Fitting a nanobody to a helical face of the TNT 1-94 Pol polyprotein

How does a binder cover a surface that is oily in some places and charged in others? The helical site here mixes aromatic and aliphatic side chains with acids, bases and small polar groups. Burying the oily parts can pay, but a polar group stripped of water needs a new partner.

The target, possibly a single domain, comes from the retrovirus-related Pol polyprotein of transposon TNT 1-94 in flowering plants: MKVKYQGNTRVKRAQLQALRKEFEILQMKHGESVSDYFARTLTFVNKLKANGEDKGNTGVVEKILRSMTPKFNYIVCSIEESKDTSTMTIDELQSNLLVHEQRMGPDSEEEQALKVSTG

The starting binder is a nanobody of 124 residues: QVQLQESGGGLEQAGDSLRLSCAASGLTDNTLVDGWFRQAPGKEREFVAYISRRGGSTYYTNSVKGRFTISRDNAKNTVYLQMNSLKPEDTAVYYCARIVKTVSGGSISLYDYWGQGTQVTVSS

Predicted structure:
Amino acid sequence: MKVKYQGNTRVKRAQLQALRKEFEILQMKHGESVSDYFARTLTFVNKLKANGEDKGNTGVVEKILRSMTPKFNYIVCSIEESKDTSTMTIDELQSNLLVHEQRMGPDSEEEQALKVSTG
Amino acid sequence: QVQLQESGGGLEQAGDSLRLSCAASGLTDNTLVDGWFRQAPGKEREFVAYISRRGGSTYYTNSVKGRFTISRDNAKNTVYLQMNSLKPEDTAVYYCARIVKTVSGGSISLYDYWGQGTQVTVSS
Repeated sequence: MKVKYQGNTRVKRAQLQALRKEFEILQMKHGESVSDYFARTLTFVNKLKANGEDKGNTGVVEKILRSMTPKFNYIVCSIEESKDTSTMTIDELQSNLLVHEQRMGPDSEEEQALKVSTG
Repeated sequence: QVQLQESGGGLEQAGDSLRLSCAASGLTDNTLVDGWFRQAPGKEREFVAYISRRGGSTYYTNSVKGRFTISRDNAKNTVYLQMNSLKPEDTAVYYCARIVKTVSGGSISLYDYWGQGTQVTVSS
């Protein structure tokens, strides 16, 4: 896919710069699930790769970890303490975060609203 | 397998102090982080504090900062939560938790263990 058409080089460079900016500012949103956060992040990773920039497994893992909400600080600290982020796959990271998310209980505004409204 | 057991909960008056203990047994050599969480009636479980095994870095939720202190005694495999200047809003079941790393064949798994909880009740 790289450099497929010489006439498109300026457009491809501009597209890559826009993707880089969006990836840099991407953060987990308040109340966002781990699954949705990963889906959004990997969409940009794949777009960057299609435009010639491979962040690599470790680059993606580190981006995900540094951009999570404070709700996940406990598990993020644990992963960083392991010193194995250079060898942890994106799939392993997601699995570990999902287990922790489930143990914290659902961060669901619908569940919270139902509990409040039954008063 | 790791088993965690909280103790030290009870009924206190506002302004009092209380120390919770979390004794761990089982395979604890690869512990990464120890933490305390709490769940008040009708609320979701919330993070209170953690302490990292490496470096001893601590972090506290804002509502307890300056009043609560997490600490660890490695010889006893026990983590403590010293709760000073207790307030009625500290009333909750307190859970200790621990994350342990396992590496098998180059694969990394983090296991999240929890105790059964100890009740802390603070009256005004």

Numbering runs sequentially along each chain and follows no antibody scheme. Every structure and binding effect here, however plausible, is computed rather than measured. Each design is compared with the incumbent, the best so far. Mutations are always in the nanobody, and the partners they touch belong to the target.

What happens if CDR3 takes Arg98→Lys, Ser107→Asp and Leu110→Thr together? Arg98 has a backbone hydrogen bond to the target's Tyr74, Ser107 bonds to Glu92, and Leu110 rests on Ile79 and Asn96, bonding to the latter through its backbone. Predicted affinity falls sharply, and no reliable complex emerges. Placing an acid beside Glu92 and shrinking a hydrophobic contact are both plausible costs.

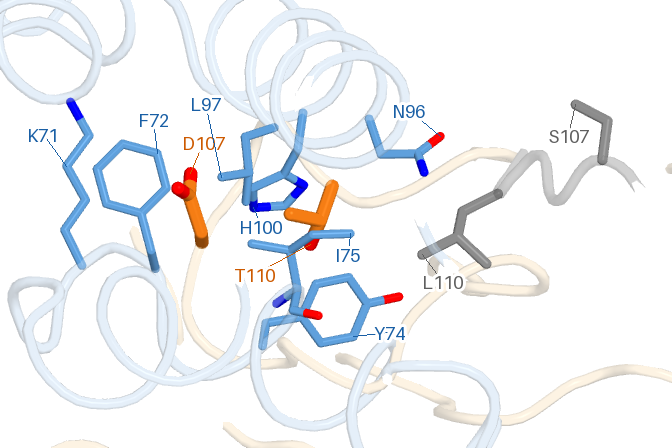
Leu110→Thr and Ser107→Asp are overlaid on the earlier pose near Ile75, Asn96 and His100, with old side chains gray, new ones orange and target residues blue. These views use one predicted model apiece and draw its polar contacts as dashes; the description keeps to bonds found in a majority of the models.

Suppose Leu110→Thr comes instead with Gly35→Ile, at a CDR1 position that only grazes the target's Tyr74? Predicted affinity is lower. The placement is too uncertain to read contacts from, though threonine may be too short to replace leucine against Ile79.

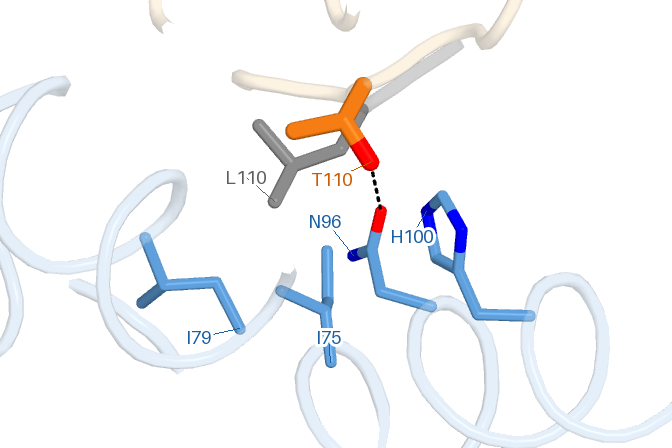
Leu110→Thr is shown with the target's Ile75, Ile79, Asn96 and His100.

How about Asp34→Leu, Arg98→Tyr and Leu110→Lys? Asp34 in CDR1 hardly reaches Tyr74, Arg98 bonds to it, and Leu110 covers Ile79. The predicted effect is strongly negative, again without a dependable pose. Lysine may bring charge into an oily spot, but it is one of three suspects. The starting design remains the incumbent.

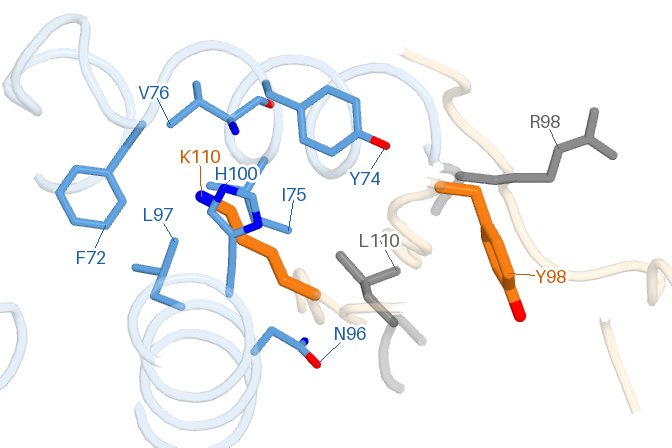
Leu110→Lys and Arg98→Tyr are overlaid on the earlier pose near the target's Tyr74, Ile75 and Asn96.

What do Gly35→Leu and Lys101→Arg do? Gly35 offers Tyr74 almost nothing, while Lys101 in CDR3 touches Ser82 and forms a salt bridge with Asp84. Predicted affinity rises, and this design becomes the incumbent. Leu35 lies against Tyr74 and Arg101 keeps the bridge. The binder's Asp112 gains a salt bridge to Arg103, although two backbone bonds to Tyr74 go. Either mutation could be responsible.

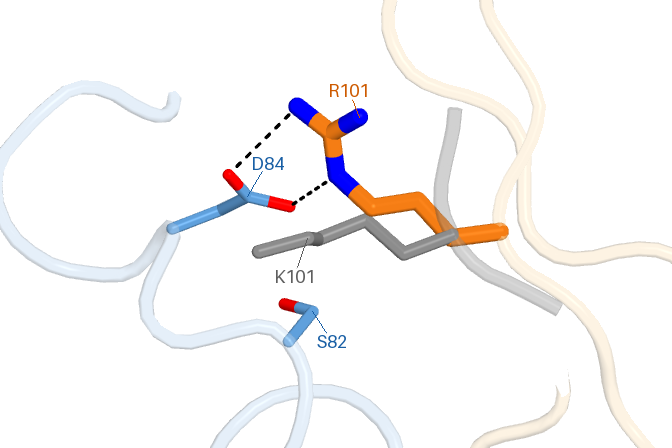
Lys101→Arg is shown beside the target's Ser82 and Asp84.

Now take Gly55→Arg alone, in CDR2, where the glycine just brushes Glu81. What follows? The mutation is predicted to boost binding and is carried forward. Arg55 forms salt bridges with Glu80 and Glu81, and the binder's neighboring Arg53 and Arg54 add hydrogen bonds there. A long, positive side chain apparently suits this acidic patch.

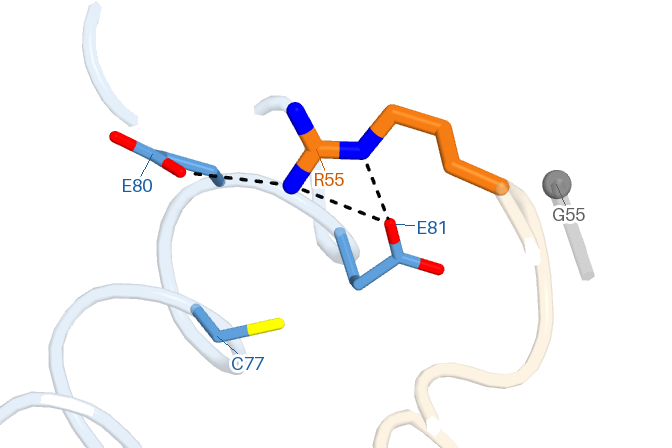
Gly55→Arg is shown with the target's Cys77, Glu80 and Glu81.

What would two tyrosines do, Ser52→Tyr and Leu110→Tyr? Ser52 in CDR2 hydrogen-bonds to Glu81, and Leu110 now contacts Ile75, Ile79 and Asn96. Predicted affinity is much lower. Yet Tyr52 lies on Cys77 and Glu81, and Tyr110 reaches Met88 and bonds to Ser82 and Asp84. The cost may lie in CDR1, where Leu32 loses the target's Glu81 and Val33 loses Cys77 and Ser78.

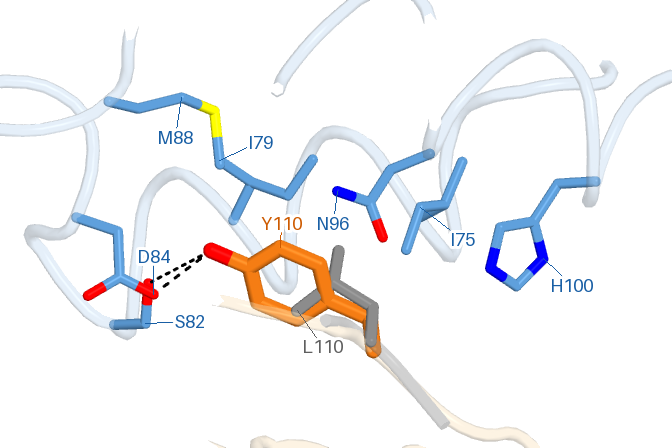
Leu110→Tyr is shown among the target's Ile79, Ser82, Asp84, Met88 and Asn96.

And Leu110→Tyr with Leu32→Ile and Ser109→Tyr? Leu32 in CDR1 spans Ser78, Glu81 and Ser82, while Ser109 scarcely meets Asn96. This is expected to hurt considerably. The pose shifts, Ile32 misses Ser82, Tyr109 adds no real contact, and the binder's Arg55 comes near the like-charged Lys83. Tyr110 makes the same two polar bonds, which seem unable to offset the disturbance.

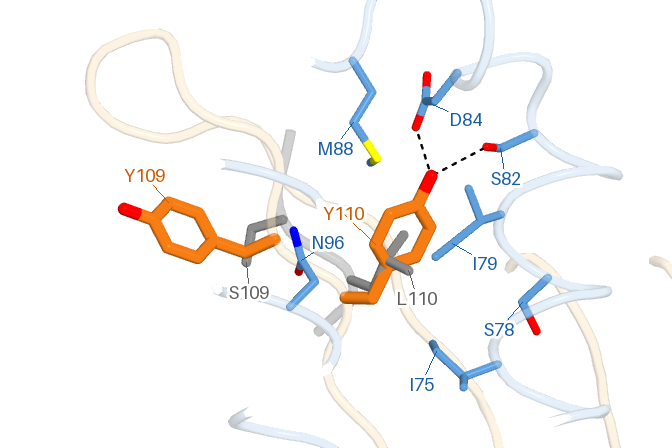
Leu110→Tyr and Ser109→Tyr are shown near the target's Ile79, Ser82, Asp84 and Asn96.

Where do Leu32→Phe, Tyr50→Asp and Ser52→Asn lead? Leu32 and Ser52 both touch Glu81, and Tyr50 in CDR2 covers Asn73, Tyr74 and Cys77. Predicted affinity falls steeply, with no trustworthy pose to inspect. Trading a packed ring for a short acid is a likely liability, though it is not tested separately.

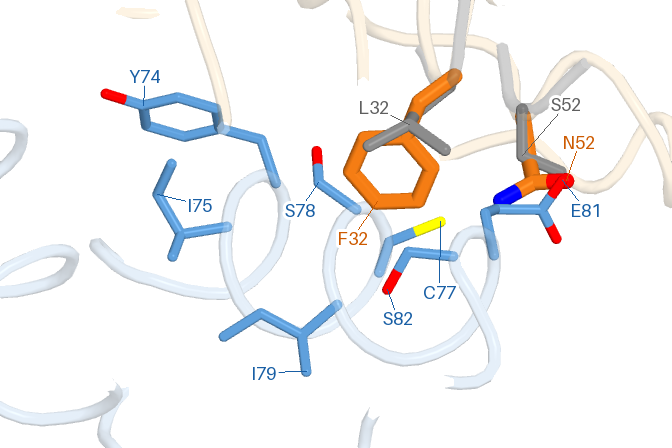
Leu32→Phe and Ser52→Asn are overlaid on the earlier pose near the target's Cys77, Ser78, Glu81 and Ser82.

What if Leu35→Gly and Ser52→Tyr accompany Asp112→Leu in CDR3? Leu35 leans on Tyr74, Ser52 bonds to Glu81, and Asp112 touches His100 and forms its salt bridge with Arg103. The predicted effect is positive, giving a new incumbent in a shifted pose. Leu112 nestles among Tyr74, His100, Arg103 and Met104, Tyr52 covers Cys77 and Glu81, and the binder's Gly35 and Val33 make backbone bonds to Tyr74. Arg55 loses its bridge to Glu80. Hydrophobic burial may outweigh the lost charge pairs, but the three mutations share the credit.

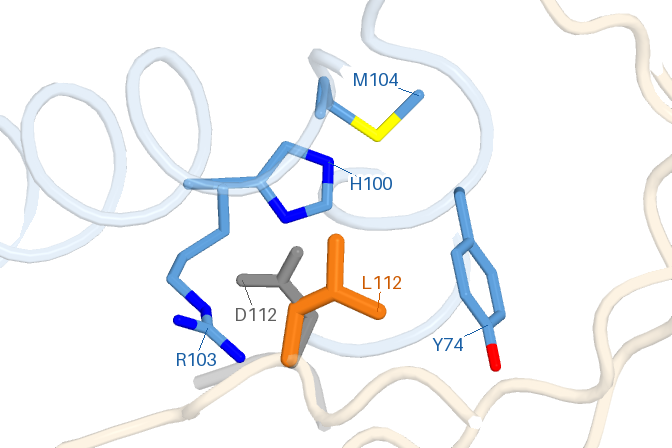
Asp112→Leu is shown with the old binder overlaid on the new pose, beside the target's Tyr74, His100, Arg103 and Met104.

How does Leu110→Tyr fare on this background, paired with Gly56→Asp? Leu110 sits on Ile75, Ser78 and Ile79, and Gly56 in CDR2 has no lasting partner. Predicted affinity is higher, and both mutations are kept. Tyr110 reaches from Ile79 to Met88 and bonds to Ser82 and Asp84, while Asp56 makes no steady contact. That points to the tyrosine without proving it. Since it also appears in two rejected designs, its value probably depends on the surrounding residues and pose.

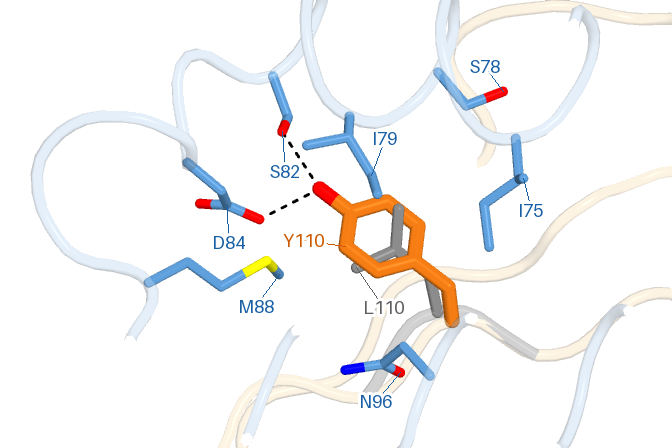
Leu110→Tyr is shown with the target's Ser78, Ile79, Ser82, Asp84, Met88 and Asn96.

What does the lone reversal Leu112→Asp do? The leucine touches Tyr74, His100, Arg103 and Met104. The mutation is predicted to diminish binding greatly, and the complex can no longer be modelled with confidence. Aspartate serves in earlier incumbents, but this arrangement appears to rely on a nonpolar side chain here.

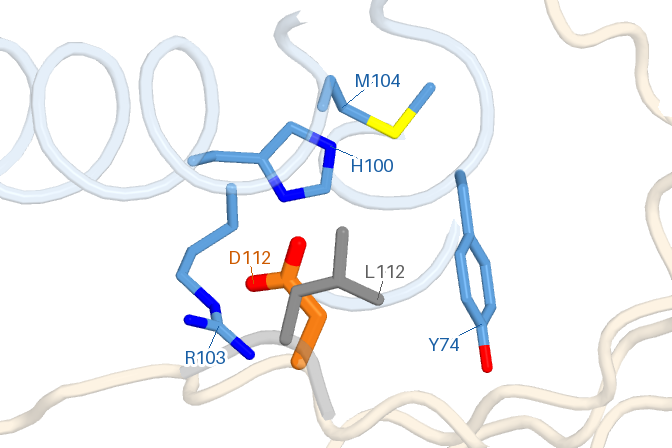
Leu112→Asp is overlaid on the earlier pose among the target's Tyr74, His100, Arg103 and Met104.

What about Tyr52→Phe with Tyr111→Gly? Tyr52 lies on Cys77 and Glu81, while Tyr111 in CDR3 rests against Val99 and Arg103 and hydrogen-bonds to that arginine. Predicted affinity falls a long way. Phe52 keeps both partners, but Gly111 all but loses touch with the target, and the pose moves. The missing ring at 111, perhaps with added loop flexibility, is the likelier cause.

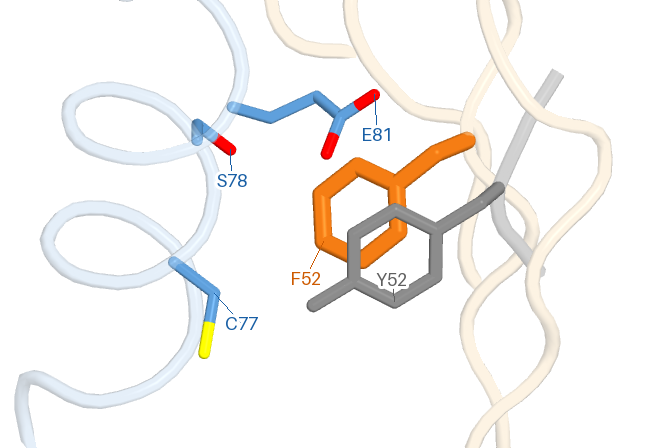
Tyr52→Phe is shown beside the target's Cys77, Ser78 and Glu81.

How do Tyr52→Thr and Tyr110→Leu compare with the incumbent, whose rings cover Cys77 and Glu81 and bond to Ser82 and Asp84, respectively? They are expected to hurt. Thr52 gains a hydrogen bond to Glu81 but leaves Cys77. Leu110 keeps Ile79 but gives up Met88 and both side-chain bonds. Reduced reach at either position could explain the loss.

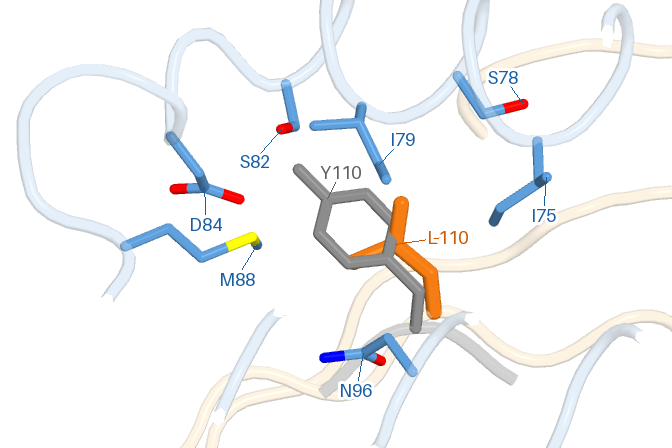
Tyr110→Leu is shown among the target's Ile75, Ile79, Ser82, Asp84 and Met88.

What comes of Tyr50→Asn by itself? Tyr50 presses against Tyr74 and Cys77 and hydrogen-bonds to the Tyr74 backbone. Predicted affinity is far lower. Asn50 retains only a contact with Tyr74, and the binder's Val33 loses both its bond to Tyr74 and its contact with Cys77. The ring seems to support CDR1 as well as making contacts of its own.

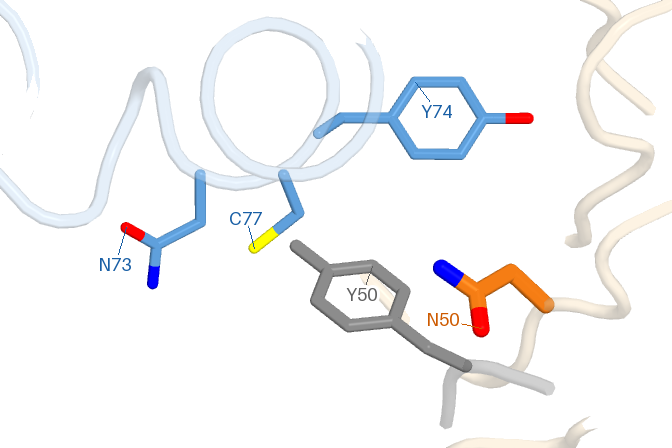
Tyr50→Asn is shown with the target's Asn73, Tyr74 and Cys77.

Consider Arg101→Ser with Tyr110→Ile, replacing two residues that both engage Asp84. What would you expect? The predicted effect is heavily negative, and no convincing pose is found. Serine cannot form the salt bridge and isoleucine has no hydroxyl, so the target's acid plausibly loses two partners at once.

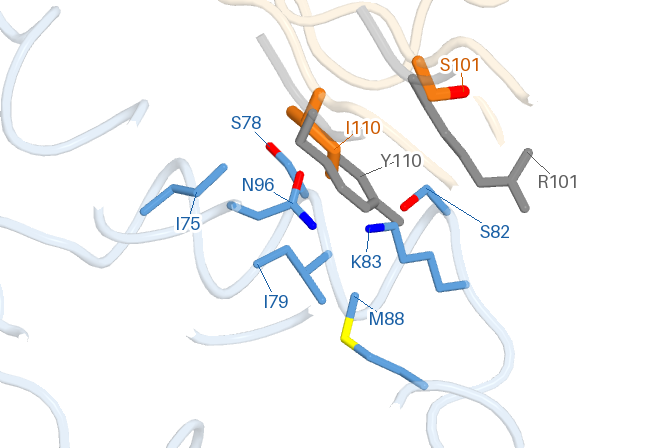
Tyr110→Ile and Arg101→Ser are shown near the target's Ile79, Ser82, Lys83 and Met88.

What if three starting residues return, through Tyr52→Ser, Tyr110→Leu and Leu112→Asp? The outgoing residues reach Cys77, Met88 and Met104, among others. The combination is predicted to diminish binding severely. The pose shifts, all three of those contacts go, and Asp112 touches only Arg103. The binder's Val33, Gly35 and Tyr50 lose their hydrogen bonds to Tyr74, suggesting that the damage spreads beyond the mutated sites.

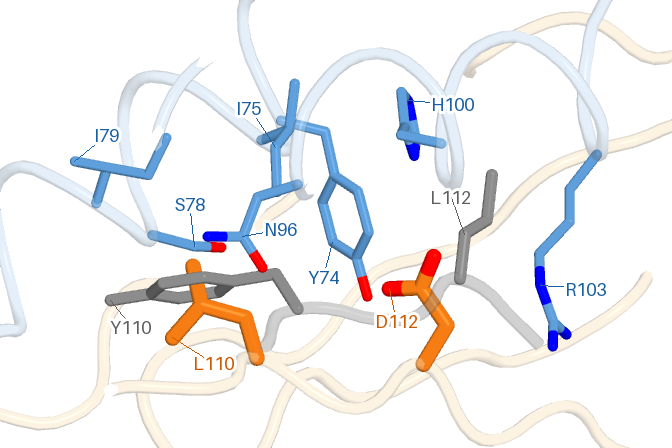
Tyr110→Leu and Leu112→Asp are shown with the target's Tyr74, Ile79, Asn96, His100 and Arg103.

And Tyr52→Gly, Arg101→Lys and Tyr110→Leu? Tyr52 covers Cys77 and Glu81, while Arg101 and Tyr110 share Asp84. Predicted affinity falls markedly. Lys101 preserves the salt bridge, but Gly52 only skims Glu81 and Leu110 makes no bond to Ser82 or Asp84. The two lost rings probably matter more than the exchange of bases.

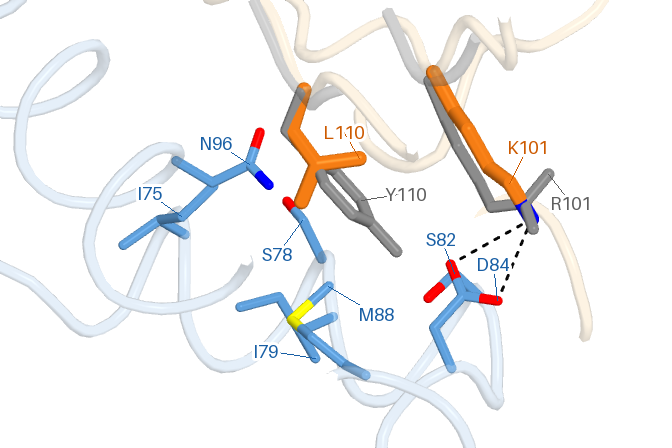
Tyr110→Leu and Arg101→Lys are shown with the target's Ile79, Ser82, Asp84 and Asn96.

The best design overall is therefore the incumbent formed by adding Gly56→Asp and Leu110→Tyr. It also carries Ser52→Tyr, Gly55→Arg, Lys101→Arg and Asp112→Leu, with glycine restored at 35. Its interface is modelled with confidence, and its predicted affinity is far higher than at the start.

Its sequence is: QVQLQESGGGLEQAGDSLRLSCAASGLTDNTLVDGWFRQAPGKEREFVAYIYRRRDSTYYTNSVKGRFTISRDNAKNTVYLQMNSLKPEDTAVYYCARIVRTVSGGSISYYLYWGQGTQVTVSS

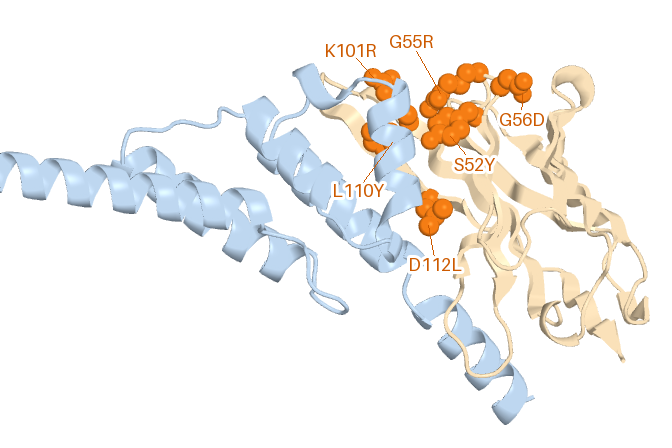
The whole final complex shows the target in pale blue and the binder in pale orange, with side chains that differ from the start as orange spheres.

So what does this target want? The predictions favor enclosing its Tyr74 with the binder's Val33, Phe37, Tyr50, Ala97, Ile99 and Leu112, backed by main-chain hydrogen bonds. Single mutations give the firmest guidance: a large aromatic at 50, a nonpolar side chain at 112 beside the target's His100 and Met104, and arginine at 55 facing Glu81.

With less certainty, since these changes come in combinations, the predictions favor a base at 101 for the target's Asp84, a ring at 52 over Cys77, and tyrosine at 111 against Val99 and Arg103. In the final pose they also favor tyrosine at 110, which covers Ile79 and Met88 while bonding to Ser82 and Asp84. They argue against shrinking these rings, putting threonine or lysine at 110, or returning an acid to 112. They also caution against judging a mutation by its own contacts, because a side chain can gain partners while its neighbors lose theirs.